# Shaping a minibinder against a bacterial dehydratase

The target was a 3-hydroxyacyl-[acyl-carrier-protein] dehydratase from Acidobacteriota, an enzyme of fatty acid synthesis. Its binding site combined several loops with parts of helices and strands.

Target sequence: MTSRIPNPLTQEQIKALIPHRDPFLLVDKILDFEPGQWIRGYRVIQPSDPIFKGHFPGRAIYPGVLIVEAMAQTGGCLLMQEIDDPQSKVIYFMSLDAIKFRKPVNPGDELVMEVKVLSFKSRTSKMRGEAFVGGIKVAEAEFVSMLQPLPGGGV

The starting binder, 83 residues long: GFFDAEAALFFFRKLRSGKFTEEDFEELKELAQEALEEMKERGLDDEVYEEFKSEVEEAAKDENAPYQLFAVYINMQDFLMYQ

The predicted pose of the binder on its target:
């Protein structure tokens, strides 16, 4: 087995790291990362995204909570690189802090998500995520995740 | 506050894992109604309010397609956040 993880990562390689699948997989590819430190994810906000179904005409805005989820999935790709068998573990999303939604994100926007590790202790990771469209910060959050063996009835 | 990102992510994760129950659906309906009441209290445009109300009513009819109610709920929360 090679000791190196490919960089960048395609969506198929992301699926090898995290269990998320459509319509719940919110990261299209990983642009770059430094193991144990930071990761950069990418997503095109498709106008056809099911989340826009039933939206008020002319007011389609991508929900900020899903930007936070996409940043968490991007961070998950970094954390899961640290283990030999990603499919034997789960990441629990424990809490959110310091949430700011600075600008609306529209259909067609290209979202770049930069996530860095602030601390990692006792299988708990604290991370800071920032999301950008066209180089402009649109959202940010800090979140805490825990890496656990697959439980019989977790979350 | 009317916006609860942790609650929204809780429902998103249950939908993803297949652990979304009838009780979760009822709770989500209640949260959607609370969001509608918040829109009314803020005096938002009657047309906007009625459109969201109609979408909640339609999405609430099909407990076997809970993603639709989830989508309406988080779109209402996001609308309120940016108003």
């Amino acid at each position: 087995m090679t000791s190196r993880i490919p960089n960048p990562l395609t969506q198929e390689q992301i699926k090898a790291l995290i269990p998320h699948r459509d319509p719940f997989l919110l990261v299209d590819k990983i642009l770059d990362f430094e193991p144990g430190q930071w990761i950069r994810g990418y997503r095109v906000i498709q106008p056809s995204d099911p989340i826009f179904k039933g939206h008020f005409p002319g007011r389609a805005i991508y929900p900020g909570v899903l930007i936070v989820e996409a940043m968490a999935q991007t961070g998950g790709c970094l954390l899961m690189q640290e283990i030999d068998d990603p499919q034997s573990k789960v990441i629990y999303f424990m809490s959110l802090d310091a949430i700011k939604f600075r600008k609306p994100v529209n259909p067609g926007d290209e979202l770049v998500m930069e996530v860095k590790v602030l601390s990692f202790k006792s299988r708990t990771s604290k991370m800071r995520g920032e999301a950008f469209v066209g180089g402009i910060k649109v959202a940010e959050a800090e979140f805490v995740s825990m890496l656990q063996p697959l439980p019989g009835g977790g979350v | 506050g009317f916006f609860d990102a942790e609650a929204a992510l809780f429902f998103f994760r249950k939908l993803r894992s297949g652990k979304f129950t009838e009780e979760d659906f009822e709770e989500l309906k209640e949260l959607a109604q609370e969001a509608l009441e918040e829109m009314k209290e803020r005096g938002l445009d009657d047309e906007v309010y009625e459109e969201f109300k109609s979408e909640v009513e339609e999405a609430a009819k099909d407990e076997n397609a809970p993603y639709q109610l989830f989508a309406v709920y988080i779109n209402m929360q996001d609308f309120l956040m940016y108003q």

The binder's first helix lay against target residues including Phe24, Val65 and Phe93. Its third helix met the loop around Phe56, and its fourth ran past Ile51 and Pro63 toward Phe101. Each design made one replacement in the baseline, meaning the best binder up to that point. All structures and binding outcomes here came from computation, and none was measured.

Design 1. L15D replaced the binder's Leu15, which rested on target Phe24 from the first helix. The prediction was that, should it be adopted, the target would be held more weakly. The variant had no reliable modelled pose, so its contacts could not be read. A short, charged aspartate was probably a poor substitute for leucine against an aromatic ring. Leu15 stayed.

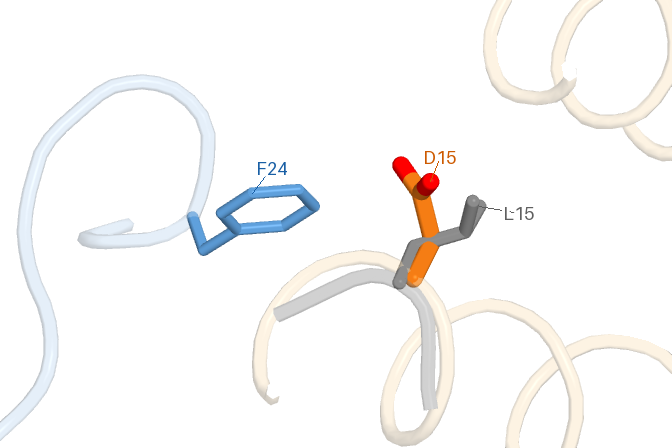
L15D beside target Phe24, with the variant laid onto the earlier design's pose, the old side chain gray, the new one orange and the target blue. The close-ups each come from a single predicted structure, whose polar contacts are dashed; a bond that most other predictions lack is treated as absent in the text.

Design 2. A71L changed a fourth-helix alanine that touched only target Ile51. Introduced into the baseline, it produced a large gain in predicted binding. Leucine reached both Pro50 and Ile51 of the target, and the binder's Glu55 gained a hydrogen bond to the backbone of target His55. The longer hydrophobic side chain likely filled space that alanine had left empty. This design became the baseline.

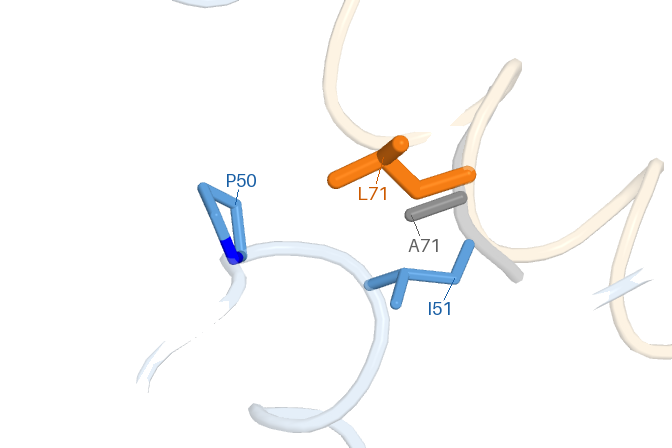
A71L with target Pro50 and Ile51.

Design 3. R16F replaced the first-helix arginine that lay against target His20 and Phe24. Compared with the baseline, this binder showed a large loss of predicted affinity. Phenylalanine kept both partners and added target Pro19, while the third helix lost contact with target Pro57. A rigid, nonpolar ring may have suited this spot less than a flexible chain with a polar tip. Arg16 was retained.

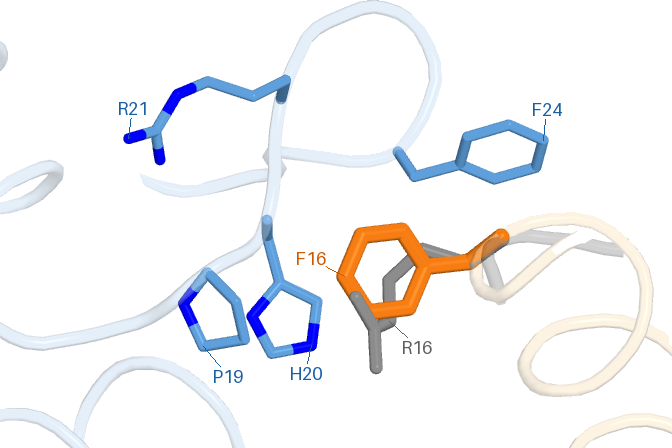
R16F with target Pro19, His20, Arg21 and Phe24.

Design 4. F52Y added a hydroxyl to a third-helix ring that contacted target Phe56 and Pro57. With it, the modelled complex stayed about as strong as before. Tyrosine met the same two residues, suggesting that the ring did the packing and the hydroxyl added little. The baseline kept Phe52.

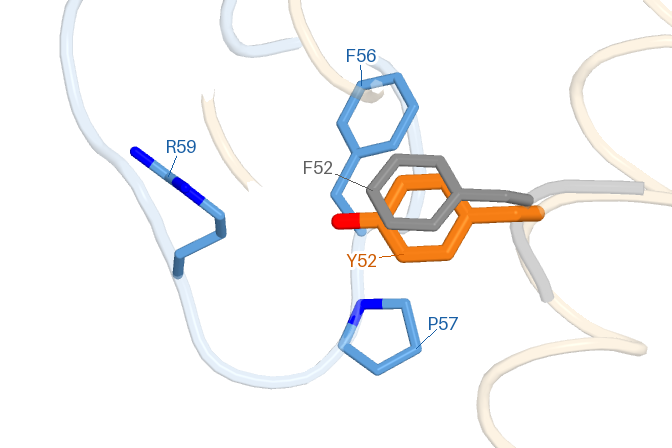
F52Y with target Phe56, Pro57 and Arg59.

Design 5. E51S shortened the binder's Glu51, which leaned on target His55 and Pro57 from the third helix. Introducing it left predicted affinity essentially unchanged. Serine only grazed target Gly54 and Phe56. Other third-helix contacts fell away as the fourth helix picked up new ones, so either the shifts balanced or the glutamate had contributed little. The replacement was not carried forward.

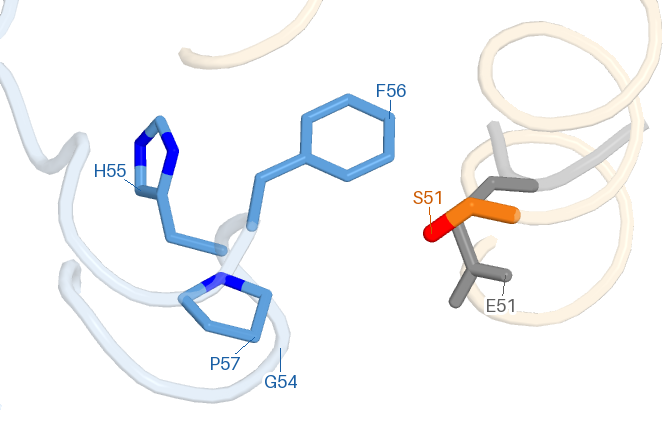
E51S with target Gly54, His55, Phe56 and Pro57.

Design 6. V72Y replaced a fourth-helix valine in contact with target Phe56. The variant seemed, in the model, to bind far less strongly than the baseline. Tyrosine met target Gly54 instead, and the binder's Glu55 lost its packing against Gly54 and Phe56. The large ring may have crowded this loop into a less favorable fit. Val72 remained.

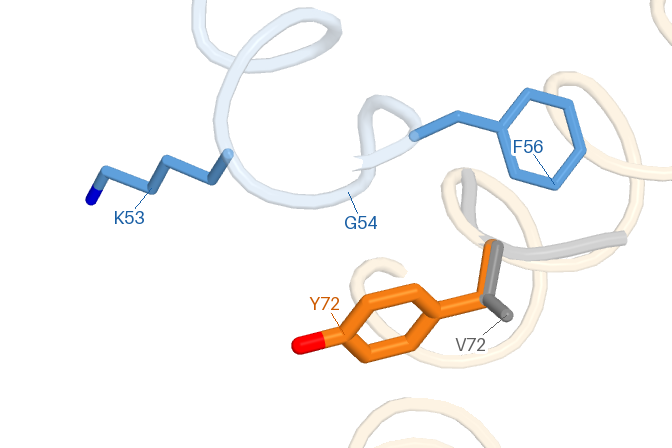
V72Y with target Lys53, Gly54 and Phe56.

Design 7. L15F put an aromatic ring in place of the leucine resting on target Phe24. Had it been adopted, the predicted hold on the target would have been much weaker. The new ring still touched Phe24, but the binder's Tyr67 lost target Pro23. Since aspartate had also done poorly, the position appeared to need leucine's size and shape as well as its nonpolar character. The baseline was unchanged.

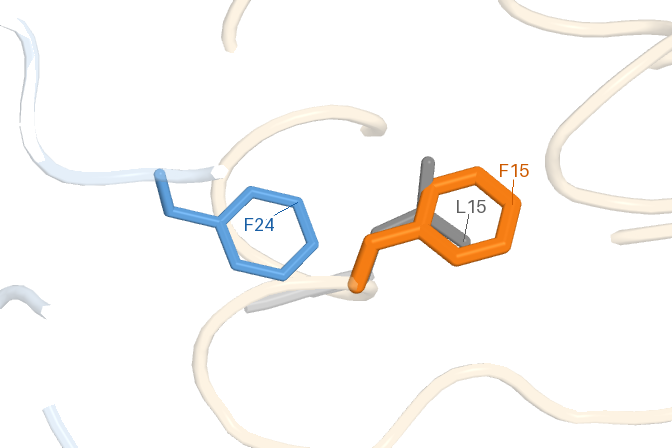
L15F with target Phe24.

Design 8. D78E lengthened a fourth-helix aspartate that sat against target Pro63 and hydrogen bonded to the backbone of Gly64. In the baseline, it produced a loss in computed binding. Glutamate preserved both interactions and added target Ile61, but the third helix let go of target Pro57. The extra methylene perhaps made that hydrogen bond possible only with a shift of the binder. Asp78 stayed.

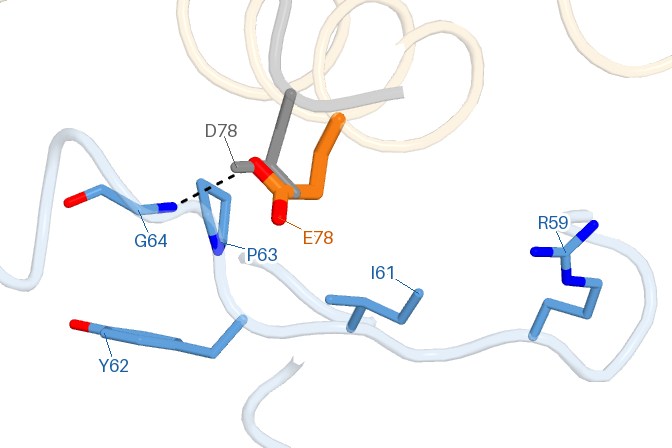
D78E with target Arg59, Ile61, Tyr62, Pro63 and Gly64.

Design 9. R16I exchanged the arginine against target His20 and Phe24 for a branched hydrophobic residue. Relative to the baseline, the binder carrying it showed a steep drop in predicted affinity. Isoleucine touched the same pair, so its partners did not explain the drop. Together with R16F, this suggested that a wholly nonpolar side chain was unwelcome here. Arginine was kept.

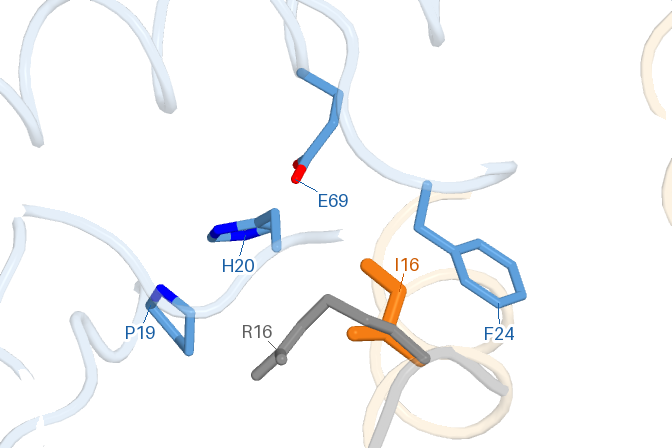
R16I with target Pro19, His20, Phe24 and Glu69.

Design 10. N75L replaced a fourth-helix asparagine that contacted target Ile51 and Phe56 and hydrogen bonded to the Ile51 backbone. Owing to this replacement, the modelled complex weakened greatly. Leucine kept the packing and added target Pro63, but could not form the hydrogen bond. The binder's Glu55 also lost its bond to target His55, and Leu71 slipped off target Pro50. Asn75 had probably helped position this part of the interface, and it stayed.

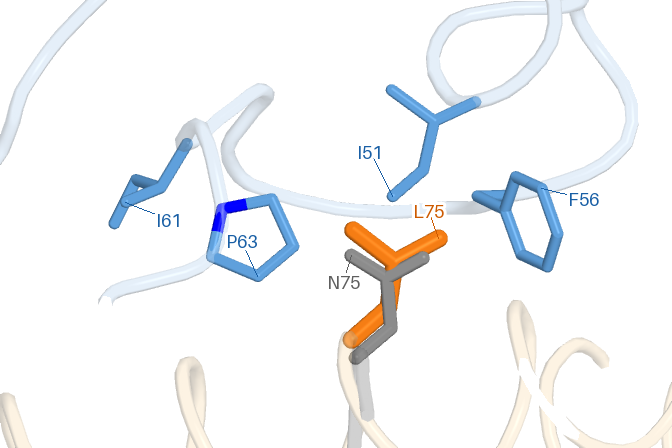
N75L with target Ile51, Phe56, Ile61 and Pro63.

Design 11. Y82W changed the tyrosine at the end of the fourth helix, which lay on target Lys103 and Pro104. Introducing it raised the binder's predicted affinity. Tryptophan kept those partners and also reached target Ile61, Phe101 and Arg102. Its broader ring system likely covered enough extra surface to outweigh a few lost third-helix contacts. The new baseline carried both A71L and Y82W.

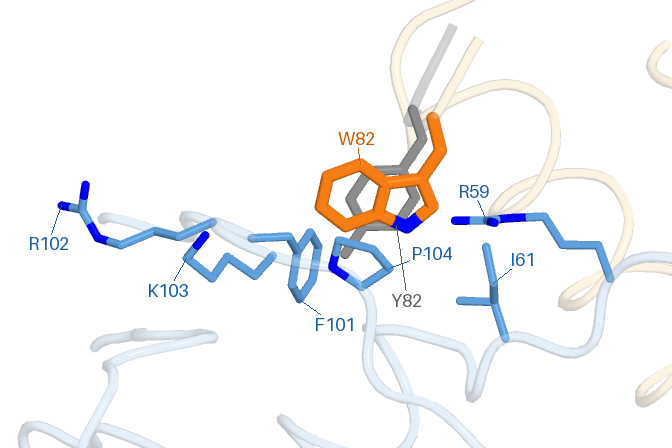
Y82W with target Arg59, Ile61, Phe101, Arg102, Lys103 and Pro104.

Design 12. F3Y altered a phenylalanine in the binder's N-terminal loop that touched target Val65 and Phe101. By prediction, this variant bound about as strongly as the baseline. Tyrosine gained a hydrogen bond to the Val65 backbone but gave up Phe101, plausibly an even trade. A salt bridge also appeared between binder Arg13 and target Glu69. Phe3 was left in place.

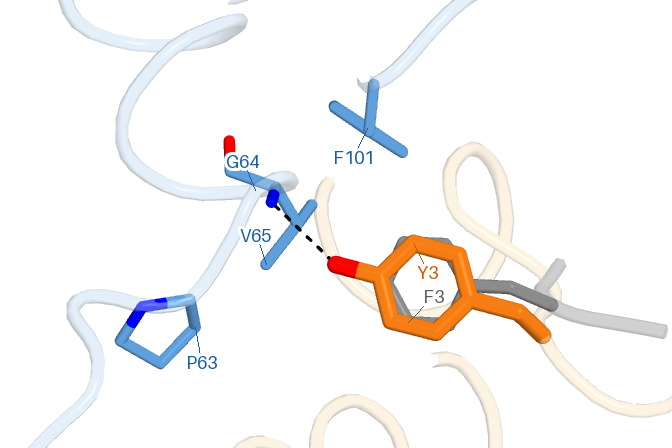
F3Y with target Pro63, Gly64, Val65 and Phe101.

Design 13. L71V shortened the leucine spanning target Pro50 and Ile51. Were it adopted, the target would be expected to be held more weakly. Valine reached only Ile51, as alanine had, and the binder's Asn75 no longer packed against that residue. This supported the idea that reaching Pro50 was part of leucine's advantage. Leu71 remained.

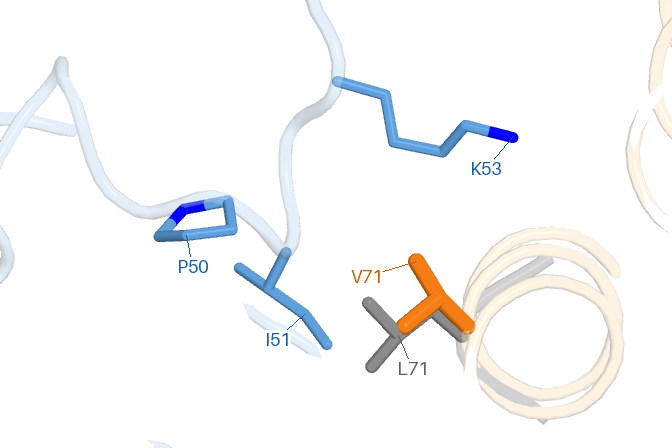
L71V with target Pro50, Ile51 and Lys53.

Design 14. Y67K replaced a fourth-helix tyrosine that lay against target Pro23 and Phe24. Placed in the baseline, it produced a large loss in modelled binding. Lysine only brushed Pro23, and the binder's Leu71 lost target Pro50. A slender, charged chain probably could not stand in for a flat ring on this nonpolar patch, even though the Arg13 salt bridge reappeared. Tyr67 was retained.

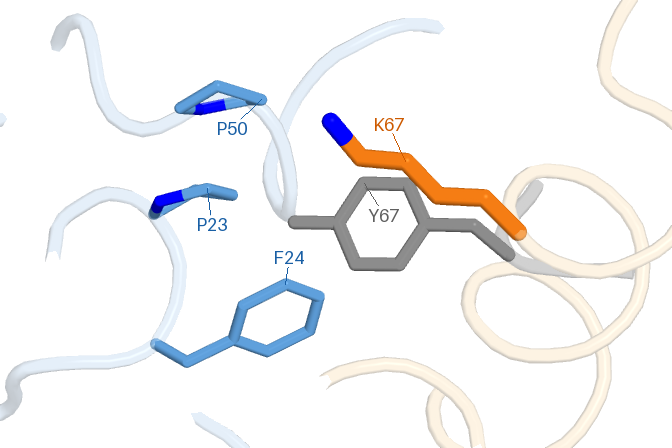
Y67K with target Pro23, Phe24 and Pro50.

Design 15. L71F swapped the leucine on target Pro50 and Ile51 for a larger, aromatic residue. Against the baseline, this binder showed a severe loss of predicted affinity. Phenylalanine touched both residues, so the contacts alone did not account for it. Alanine and valine appeared too short for this space, and the ring may have been too bulky or rigid. The baseline kept its leucine.

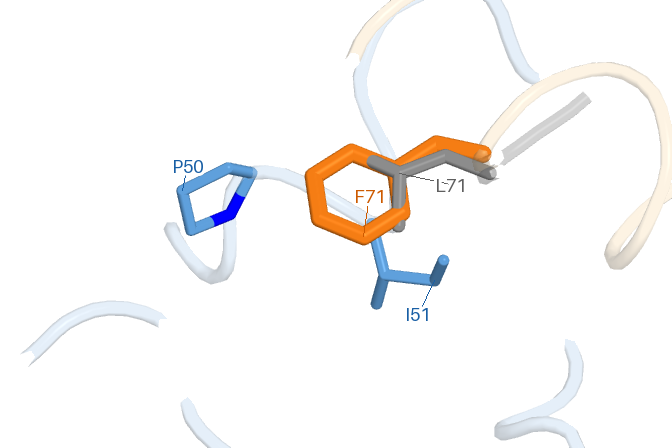
L71F with target Pro50 and Ile51.

Design 16. R16E reversed the charge of the binder residue beside target His20 and Phe24. The computed strength of the complex stayed about the same. Glutamate kept both contacts, while the Arg13 salt bridge formed and the third helix regained target Pro57. Given the results with phenylalanine and isoleucine, a flexible chain with a polar end seemed to matter more than the sign of its charge. Arg16 stayed.

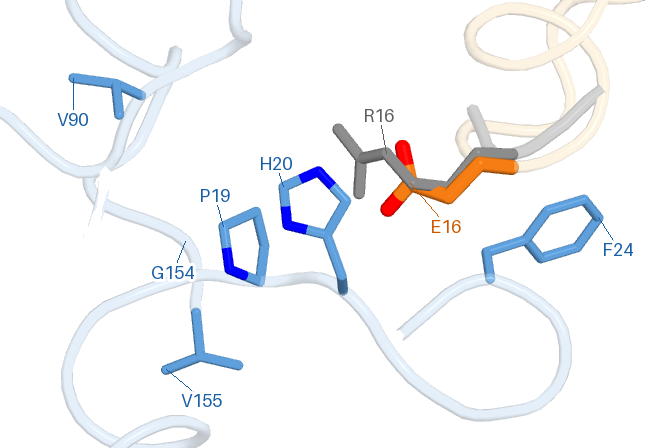
R16E with target Pro19, His20, Phe24, Val90, Gly154 and Val155.

Design 17. Y67V put a small hydrophobic residue in place of the tyrosine on target Pro23 and Phe24. Introducing it sharply lowered predicted affinity. Valine made no consistent contact with the target. As lysine had also fared badly, the patch probably needed both the reach and the broad face of the ring. The replacement was dropped.

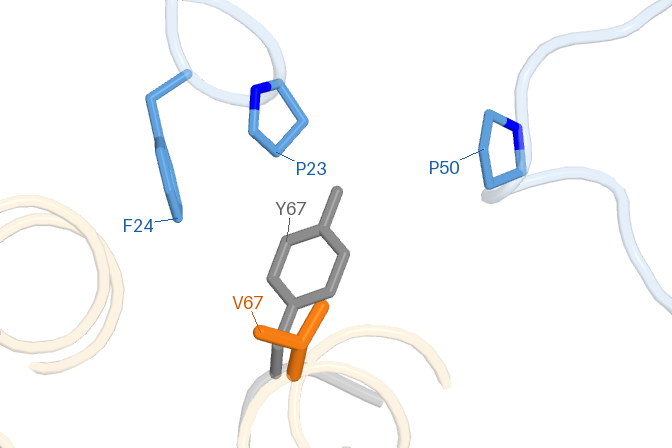
Y67V with target Pro23, Phe24 and Pro50.

The best binder overall was design 11, carrying A71L and Y82W. It had a confidently modelled interface and was predicted to bind far better than the starting design.

Final sequence: GFFDAEAALFFFRKLRSGKFTEEDFEELKELAQEALEEMKERGLDDEVYEEFKSEVEEAAKDENAPYQLFLVYINMQDFLMWQ

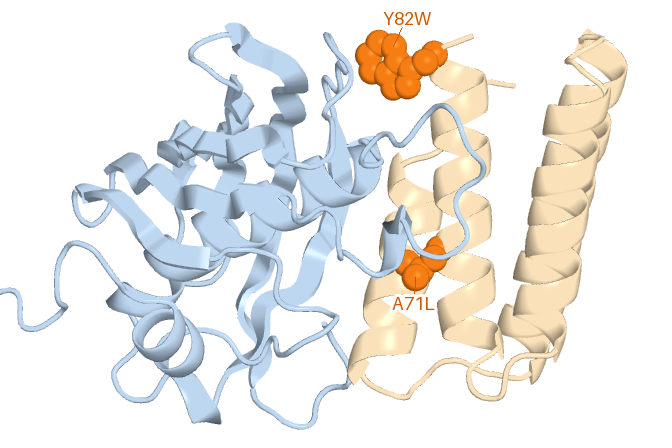
The whole final complex, with the target pale blue, the binder pale orange and the side chains changed by A71L and Y82W as orange spheres.

For this target, the predictions favored closely fitted side chains, especially along the binder's fourth helix. They preferred Leu71 across target Pro50 and Ile51, Trp82 over the loop from Phe101 to Pro104, and Tyr67 and Leu15 against target Phe24. They also favored two short polar residues, binder Asn75 and Asp78, hydrogen bonded to the backbones of target Ile51 and Gly64. The binder's Leu9, Phe12 and Ile74 made broad hydrophobic contacts too, but were never varied.

There was some freedom elsewhere on the binder. Position 16 accepted arginine or glutamate, positions 3 and 52 accepted phenylalanine or tyrosine, and position 51 tolerated serine. The predictions argued against rings at 15, 71 and 72, shorter residues at 71, nonpolar residues at 16 and 75, aspartate at 15, a longer acid at 78, and losing the ring at 67. Extra contacts alone were no guarantee of better predicted binding, which seemed to depend on each side chain matching the space and polarity of its own patch.